The starting design is a 92-residue minibinder against an REase AHJR-like domain-containing protein from the Microgenomates group. Everything said here about structure and binding comes from computation, not measurement.

Target sequence: MDEHQKLVNLLIGALQKDGYEVLRAVGANYPDPYTIGRHEPDIIARDSTGLLVIGEAKTHDDISSERSQQQYLDFSSRVMSEGMLKGRPVPLHIIVPEGSSNLLRQTLSILGLSTKIGSKIFIWVE

Starting design: QSLRAAFEEFARQFPADDAALLRRFQAGPGPSPSAVARIMAQFILFQAAERSGDPDLSDEVVHALVRSRMPAAHSERWERLLSGDQEYPVRR

Folding the sequences together gives this model.
Amino acid sequence: MDEHQKLVNLLIGALQKDGYEVLRAVGANYPDPYTIGRHEPDIIARDSTGLLVIGEAKTHDDISSERSQQQYLDFSSRVMSEGMLKGRPVPLHIIVPEGSSNLLRQTLSILGLSTKIGSKIFIWVE
Amino acid sequence: QSLRAAFEEFARQFPADDAALLRRFQAGPGPSPSAVARIMAQFILFQAAERSGDPDLSDEVVHALVRSRMPAAHSERWERLLSGDQEYPVRR
């Protein structure tokens, strides 16, 4: 199992322990994720209020890549498109390896996303 | 005062539709204290953004709003749950 898949599996388990329902995920006996915005996330989950949650796993070498930066911008801008929760931000949960969270925070800061950490973006560490 | 009671007190401060959503969260699969803190932050942020028209409120502003609206008896507990530098270990 490659490092990315290990991180995906760890985040799935952590979200389930926190009471989320995982609906779709890459490679973990779940249906494949669908595209949200312009990108396919690693995990699509739902909290008990019905709010969707996006999960994304990043290996150390991929955290600051241009592709990853576009994903952070896109996923962190998503809102519920319909229903009772229409307009509510869709949270973005990002898992990184132990020791990699400072690089993630630096990358998010360059993108102007630091103010979303703790409210719309949640950082998980192996 | 239990975390459940504190969450209910928090929920009562919101309009009926929002309070109902918060109560459904409590009624669902047992949310952890970290999940409770995240949901509270999201509700405060969304409400503040709706009132101001500004989606880019700082974490400090969000935390200040949560502090002003939580029961004083639990302020230290909420400070620990809403700390600005929290990272979530996946092994817990």

The binder's second and third helices lie across target loops, with binder Arg38 forming a salt bridge to target Asp18. Its tail runs alongside a target strand, where binder Tyr88 and Val90 make backbone hydrogen bonds. All replacements below are in the binder.

## Step 1

What does Leu21→His/Glu87→Leu do to the starting design?

Prediction: It binds far more weakly, with no reliable pose. Leu21 only grazes the target, but Glu87 hydrogen-bonds to target Ser101 and forms a salt bridge with target Arg105. Leucine can do neither, a plausible cause.

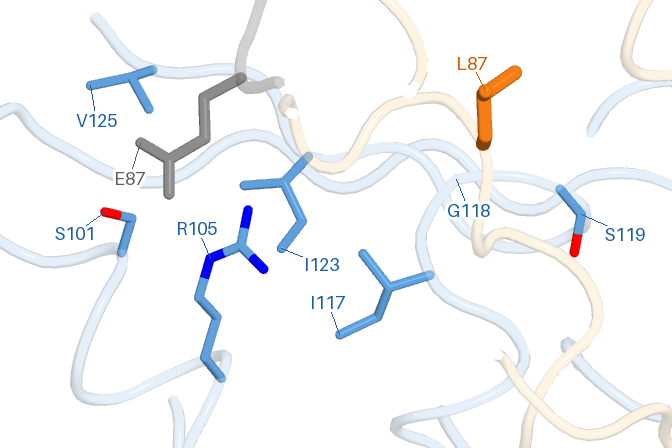
Glu87→Leu near target Ser101, Arg105, Ile123 and Val125, with old side chains gray, new ones orange and target residues blue. In every panel, a dashed line is a polar contact in that particular model; the discussion ignores those that don't recur across predictions.

## Step 2

How does Ala35→Leu/Glu87→Tyr fare?

Prediction: The pair is very damaging and leaves the pose uncertain. Tyrosine lacks the charge that complements target Arg105, while leucine may crowd target Asp18, against which Ala35 rests.

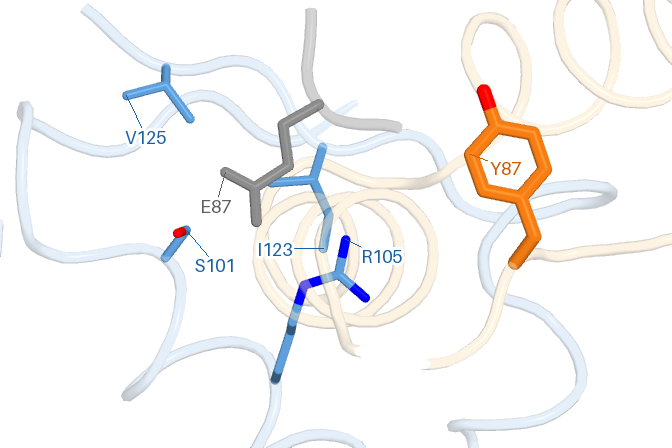
Glu87→Tyr near target Ser101, Arg105, Ile123 and Val125.

## Step 3

What follows from Asp18→Glu/Phe46→Ser?

Prediction: Binding weakens greatly, and no dependable pose emerges. Serine removes the ring covering target Gly87, Arg88 and Pro89. Glutamate keeps binder Asp18's charge, though its length could disturb the salt bridge to target Arg88.

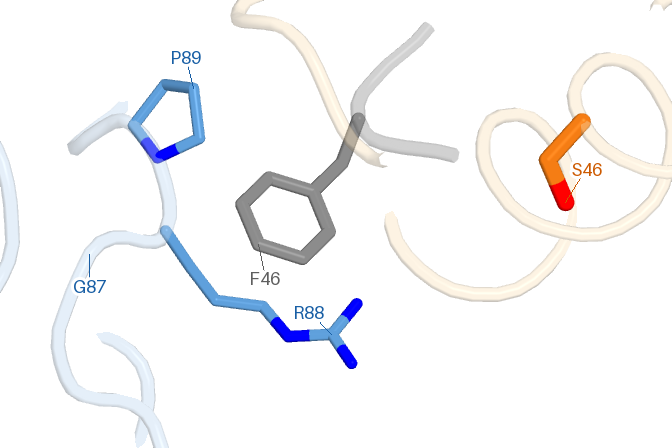
Phe46→Ser beside target Gly87, Arg88 and Pro89.

## Step 4

What about Gln42→Glu/Glu87→Ser?

Prediction: The variant binds much more weakly, without a settled pose. Position 42 gains a charge beside target Pro91, and position 87 loses one beside target Arg105. Three different losses of Glu87 now suggest it matters, although each had a companion replacement.

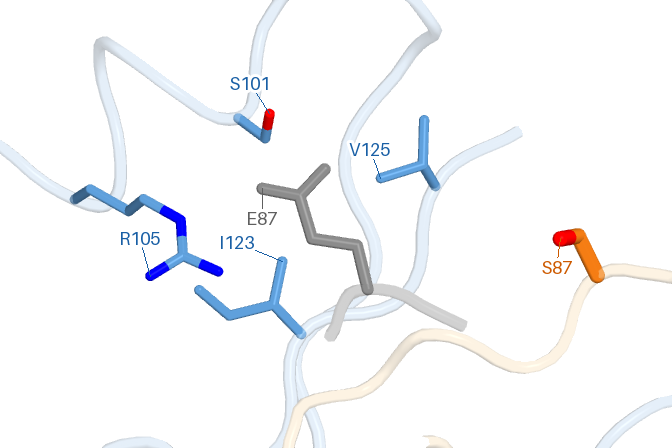
Glu87→Ser near target Ser101, Arg105, Ile123 and Val125.

## Step 5

How does binding respond to Phe25→Arg/Arg38→Tyr?

Prediction: It weakens sharply, and the binder cannot be placed reliably. Tyrosine cannot reproduce Arg38's salt bridge to target Asp18, and arginine puts a charge where Phe25 lay against target Thr49. Either could be responsible.

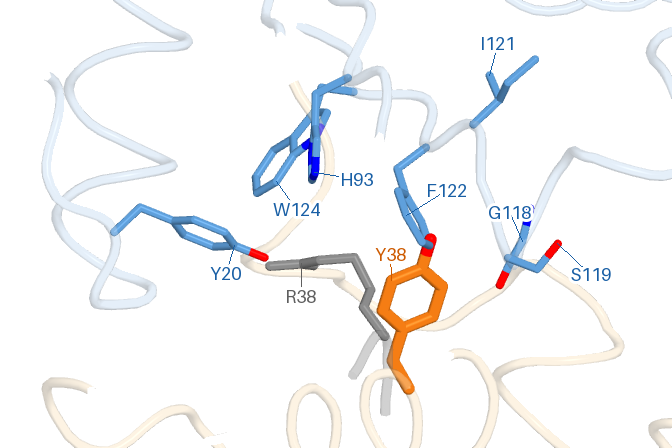
Arg38→Tyr near target Tyr20, His93 and Phe122.

## Step 6

What comes of Phe25→Leu/Tyr88→Ile?

Prediction: The variant binds far more tightly and becomes the working design. Leu25 only brushes target Ser48 and Thr49. Ile88 gives up target Phe122 and the backbone bond to Ile123, but reaches the target's hydrophobic Leu10 and Ile95 while keeping Trp124. Binder Ser32 gains a backbone bond to target Asp18. Neither replacement can be credited alone.

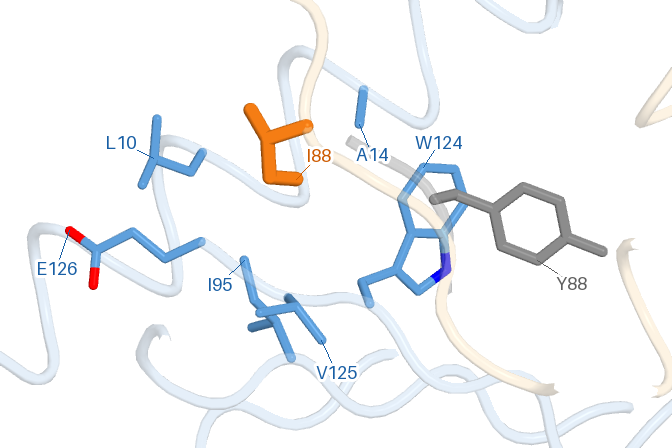
Tyr88→Ile among target Leu10, Ile95, Trp124 and Val125.

## Step 7

What does Phe46→Ser/Ile88→Tyr do?

Prediction: It is severely damaging, with no trustworthy pose. Tyrosine already fitted position 88 in the starting design, so suspicion falls on serine, which again strips the aromatic cover from target Gly87 and Arg88.

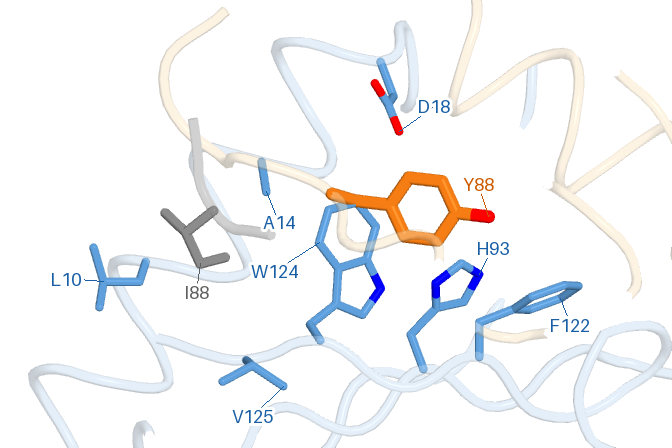
Ile88→Tyr near target Phe122, Trp124 and Val125.

## Step 8

How does Asp59→Thr/Ile88→Tyr compare?

Prediction: It strengthens binding, and both replacements are carried forward. Asp59 merely rested against target Thr115 and Lys116, whereas Thr59 hydrogen-bonds along the target backbone at Thr115, Lys116, Ile117 and Ser119. A small, neutral hydroxyl side chain probably nestles into this loop more easily than a carboxylate.

Binder Asp56 gains a salt bridge to target Lys116, and Tyr88 recovers its original contacts. Tyrosine's return here further implicates Ser46 in step 7.

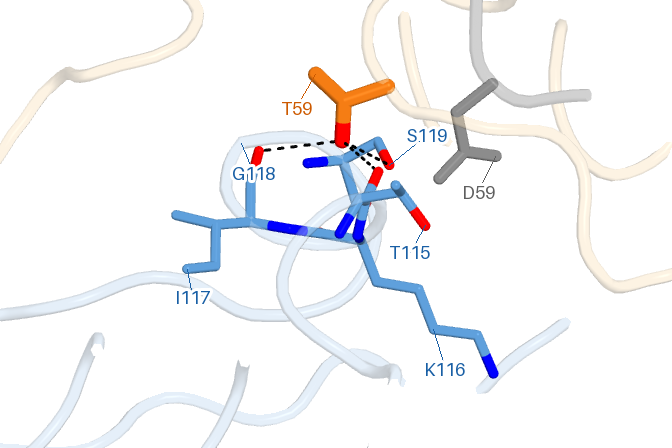
Asp59→Thr beside target Thr115, Lys116, Ile117, Gly118 and Ser119.

## Step 9

What happens with Gln86→Phe/Tyr88→Phe?

Prediction: Binding is far weaker and the pose unresolved. Gln86 scarcely touches the target, and phenylalanine retains the ring that Tyr88 lays on target Phe122 and Trp124, so the contacts offer no clear explanation.

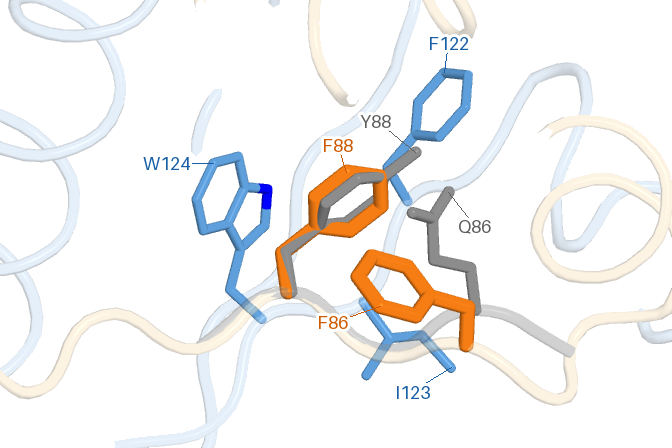
Gln86→Phe/Tyr88→Phe near target Phe122, Ile123 and Trp124.

## Step 10

What is the effect of Ala35→Arg/Arg92→His?

Prediction: The pair greatly weakens binding, leaving no credible pose. Histidine should ease Arg92's repulsion from target Lys17, but arginine may be too large for Ala35's place against target Asp18 and Tyr20.

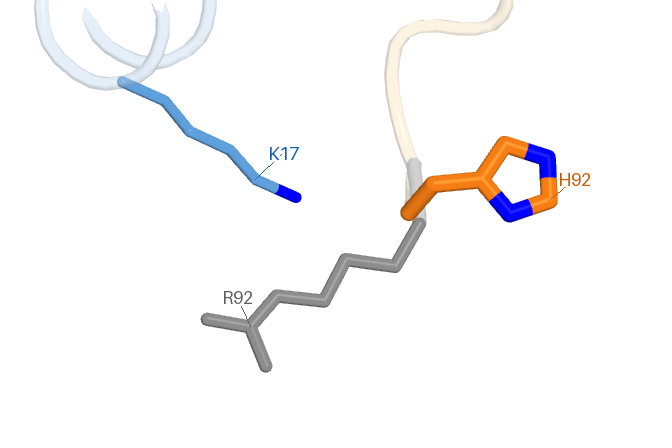
Arg92→His beside target Lys17.

## Step 11

Where does Phe43→Ala/Arg91→Thr lead?

Prediction: The variant binds far more weakly and has no clear pose. Arg91 only skims target Glu126. The likelier cause is losing Phe43's ring, which lies on target Thr49 and may also support the binder's fold.

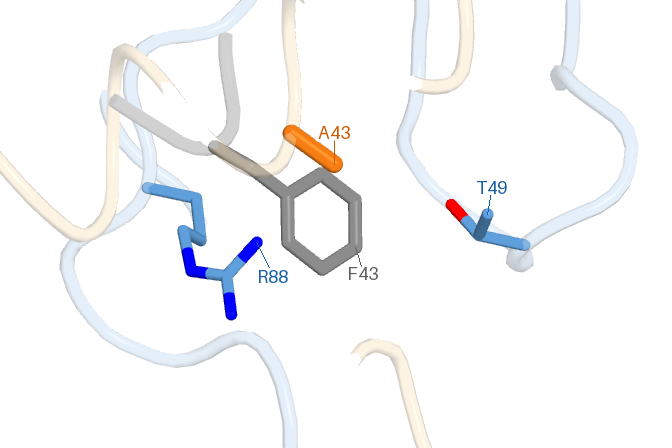
Phe43→Ala near target Thr49 and Arg88.

## Step 12

What results from Leu25→Gln/Arg92→His?

Prediction: It binds more weakly. Gln25 hydrogen-bonds to target Asp47 and Arg88 but loses leucine's packing on Ser48, while His92 hardly reaches target Lys17. The new bonds may not repay the cost of shielding a polar group from water. Because a pose survives with His92, Arg35 looks the likelier problem in step 10.

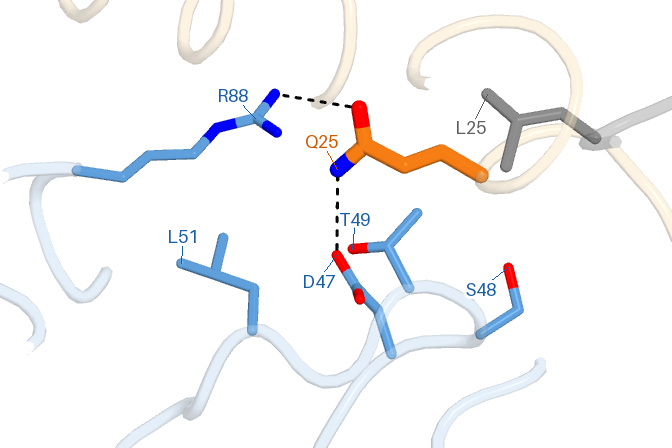
Leu25→Gln among target Asp47, Ser48, Thr49 and Arg88.

## Step 13

What does Ala41→Arg/Gln47→Glu bring?

Prediction: The pair is advantageous and joins the working design. Neither original residue steadily touches the target, nor does Glu47. Arg41, however, is long enough to hydrogen-bond to the backbone of target Gly118, while binder His63 loses its bond there. This exchange may help, though an indirect effect of Glu47 remains possible.

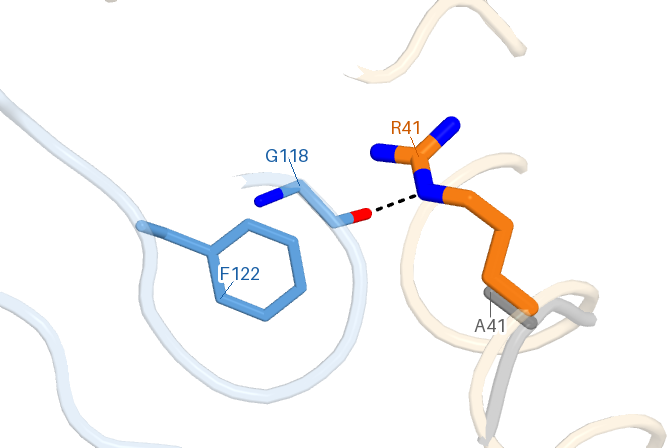
Ala41→Arg near target Gly118 and Phe122.

## Step 14

How does Leu45→Val/Gln86→Asp perform?

Prediction: Binding becomes much weaker. Leu45 presses against target Lys120, which the shorter valine barely reaches, and binder Gln42 loses its bond to the backbone of target Ser119. Asp86, like glutamine, only grazes the target.

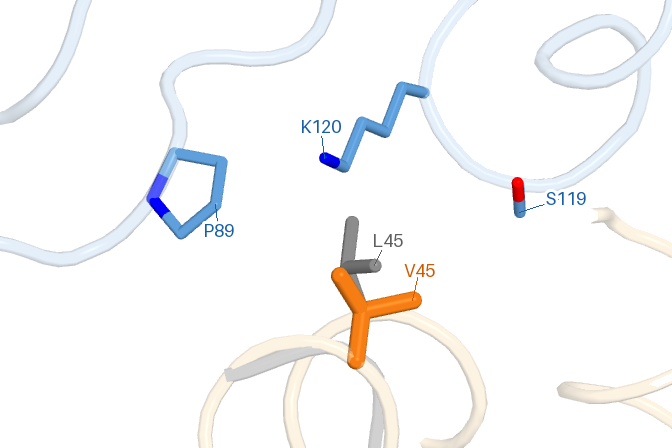
Leu45→Val near target Pro89, Ser119 and Lys120.

## Step 15

And Leu57→Pro/Gln86→Asp?

Prediction: This is highly damaging, even though Asp86 gains a hydrogen bond from its backbone to target Arg105. Position 57 has no steady target contact before or after. The contacts do not explain the loss, but proline might distort the loop leading to binder Thr59.

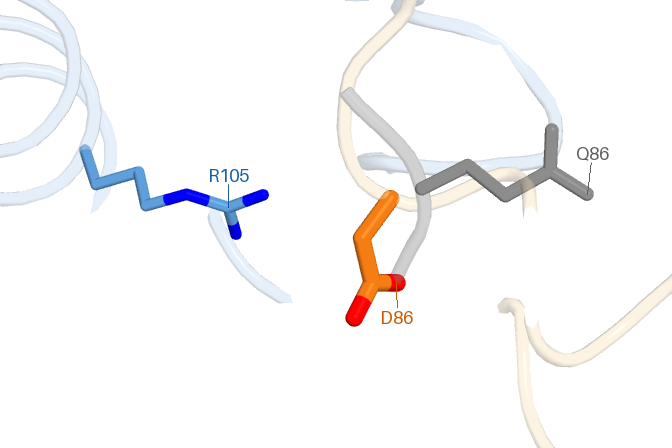
Gln86→Asp beside target Arg105.

## Step 16

What changes with Pro29→Ala/Leu45→Val?

Prediction: The variant binds much more weakly. Val45 settles on target Pro89 instead of Lys120, again suggesting that leucine's reach matters. Ala29 just brushes target Asp18, and binder Pro31 and Ser32 lose contacts, perhaps because their loop loosens without Pro29.

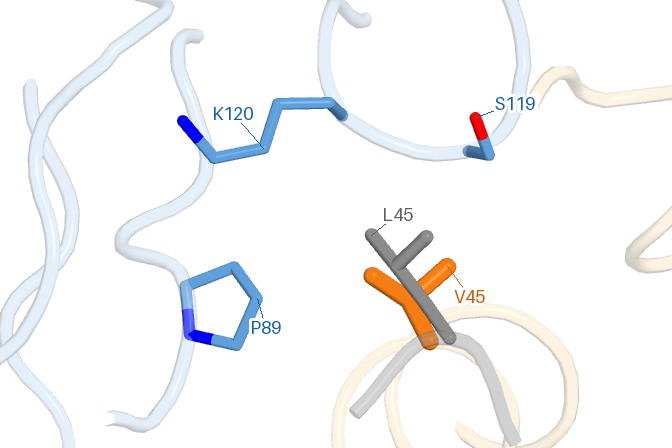
Leu45→Val beside target Pro89, Ser119 and Lys120.

## Step 17

What is the outcome of Ile39→Phe/Gln42→Leu?

Prediction: The pair weakens binding drastically, with no convincing pose. Phenylalanine may overfill Ile39's space against target Asp47 and Thr49. Leucine lacks the amide with which Gln42 can bond to the backbone of target Ser119.

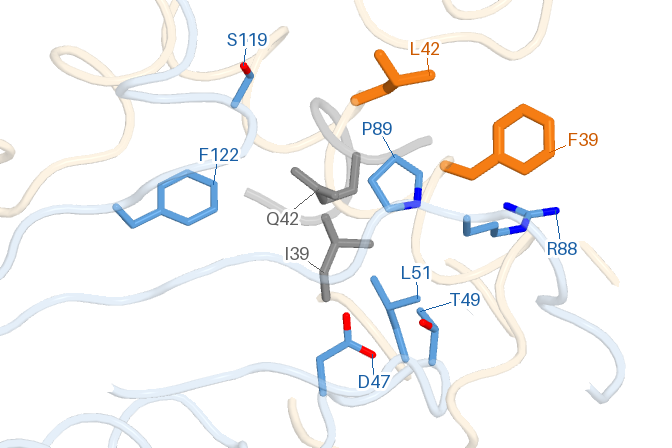
Ile39→Phe/Gln42→Leu near target Asp47, Thr49, Pro89 and Ser119.

## What this target wants

The best design comes from step 13 and carries Phe25→Leu/Ala41→Arg/Gln47→Glu/Asp59→Thr. It is predicted to bind far more tightly than the starting design, with a confidently modelled interface.

Final design: QSLRAAFEEFARQFPADDAALLRRLQAGPGPSPSAVARIMRQFILFEAAERSGDPDLSTEVVHALVRSRMPAAHSERWERLLSGDQEYPVRR

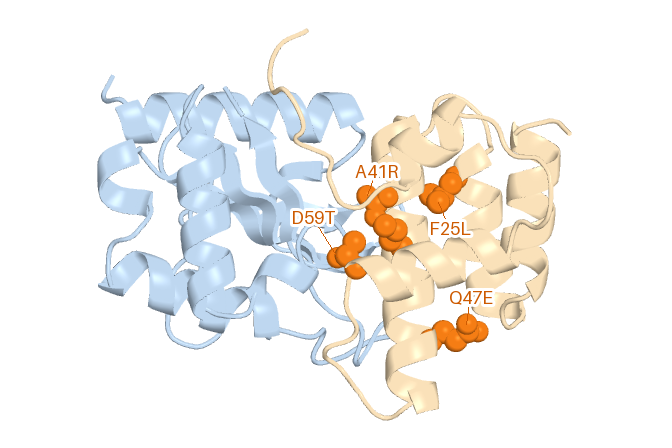
The final complex, with the target pale blue, the binder pale orange and side chains that differ from the start as orange spheres.

Since replacements always came in pairs, preferences at single positions are inferences. In the binder's tail, the predictions favor acidic Glu87 facing target Arg105, followed by tyrosine or isoleucine at 88 and valine at 90, which pair with the target strand and cover Trp124.

Along the binder's helices, they favor leucine at 25, a small residue at 35, Ile39, aromatic rings at 43 and 46, and leucine's reach at 45. Binder Arg38 supplies the charge for target Asp18, while Arg41, Gln42 and Thr59 offer hydrogen bonds to the target backbone between Thr115 and Ser119.

The predictions argue against removing the charges at 38 and 87, enlarging 35 or 39, and shrinking 43, 45 or 46. They also counsel caution at lightly engaged loop positions such as 29, 57 and 86, where every replacement tried accompanied much weaker predicted binding.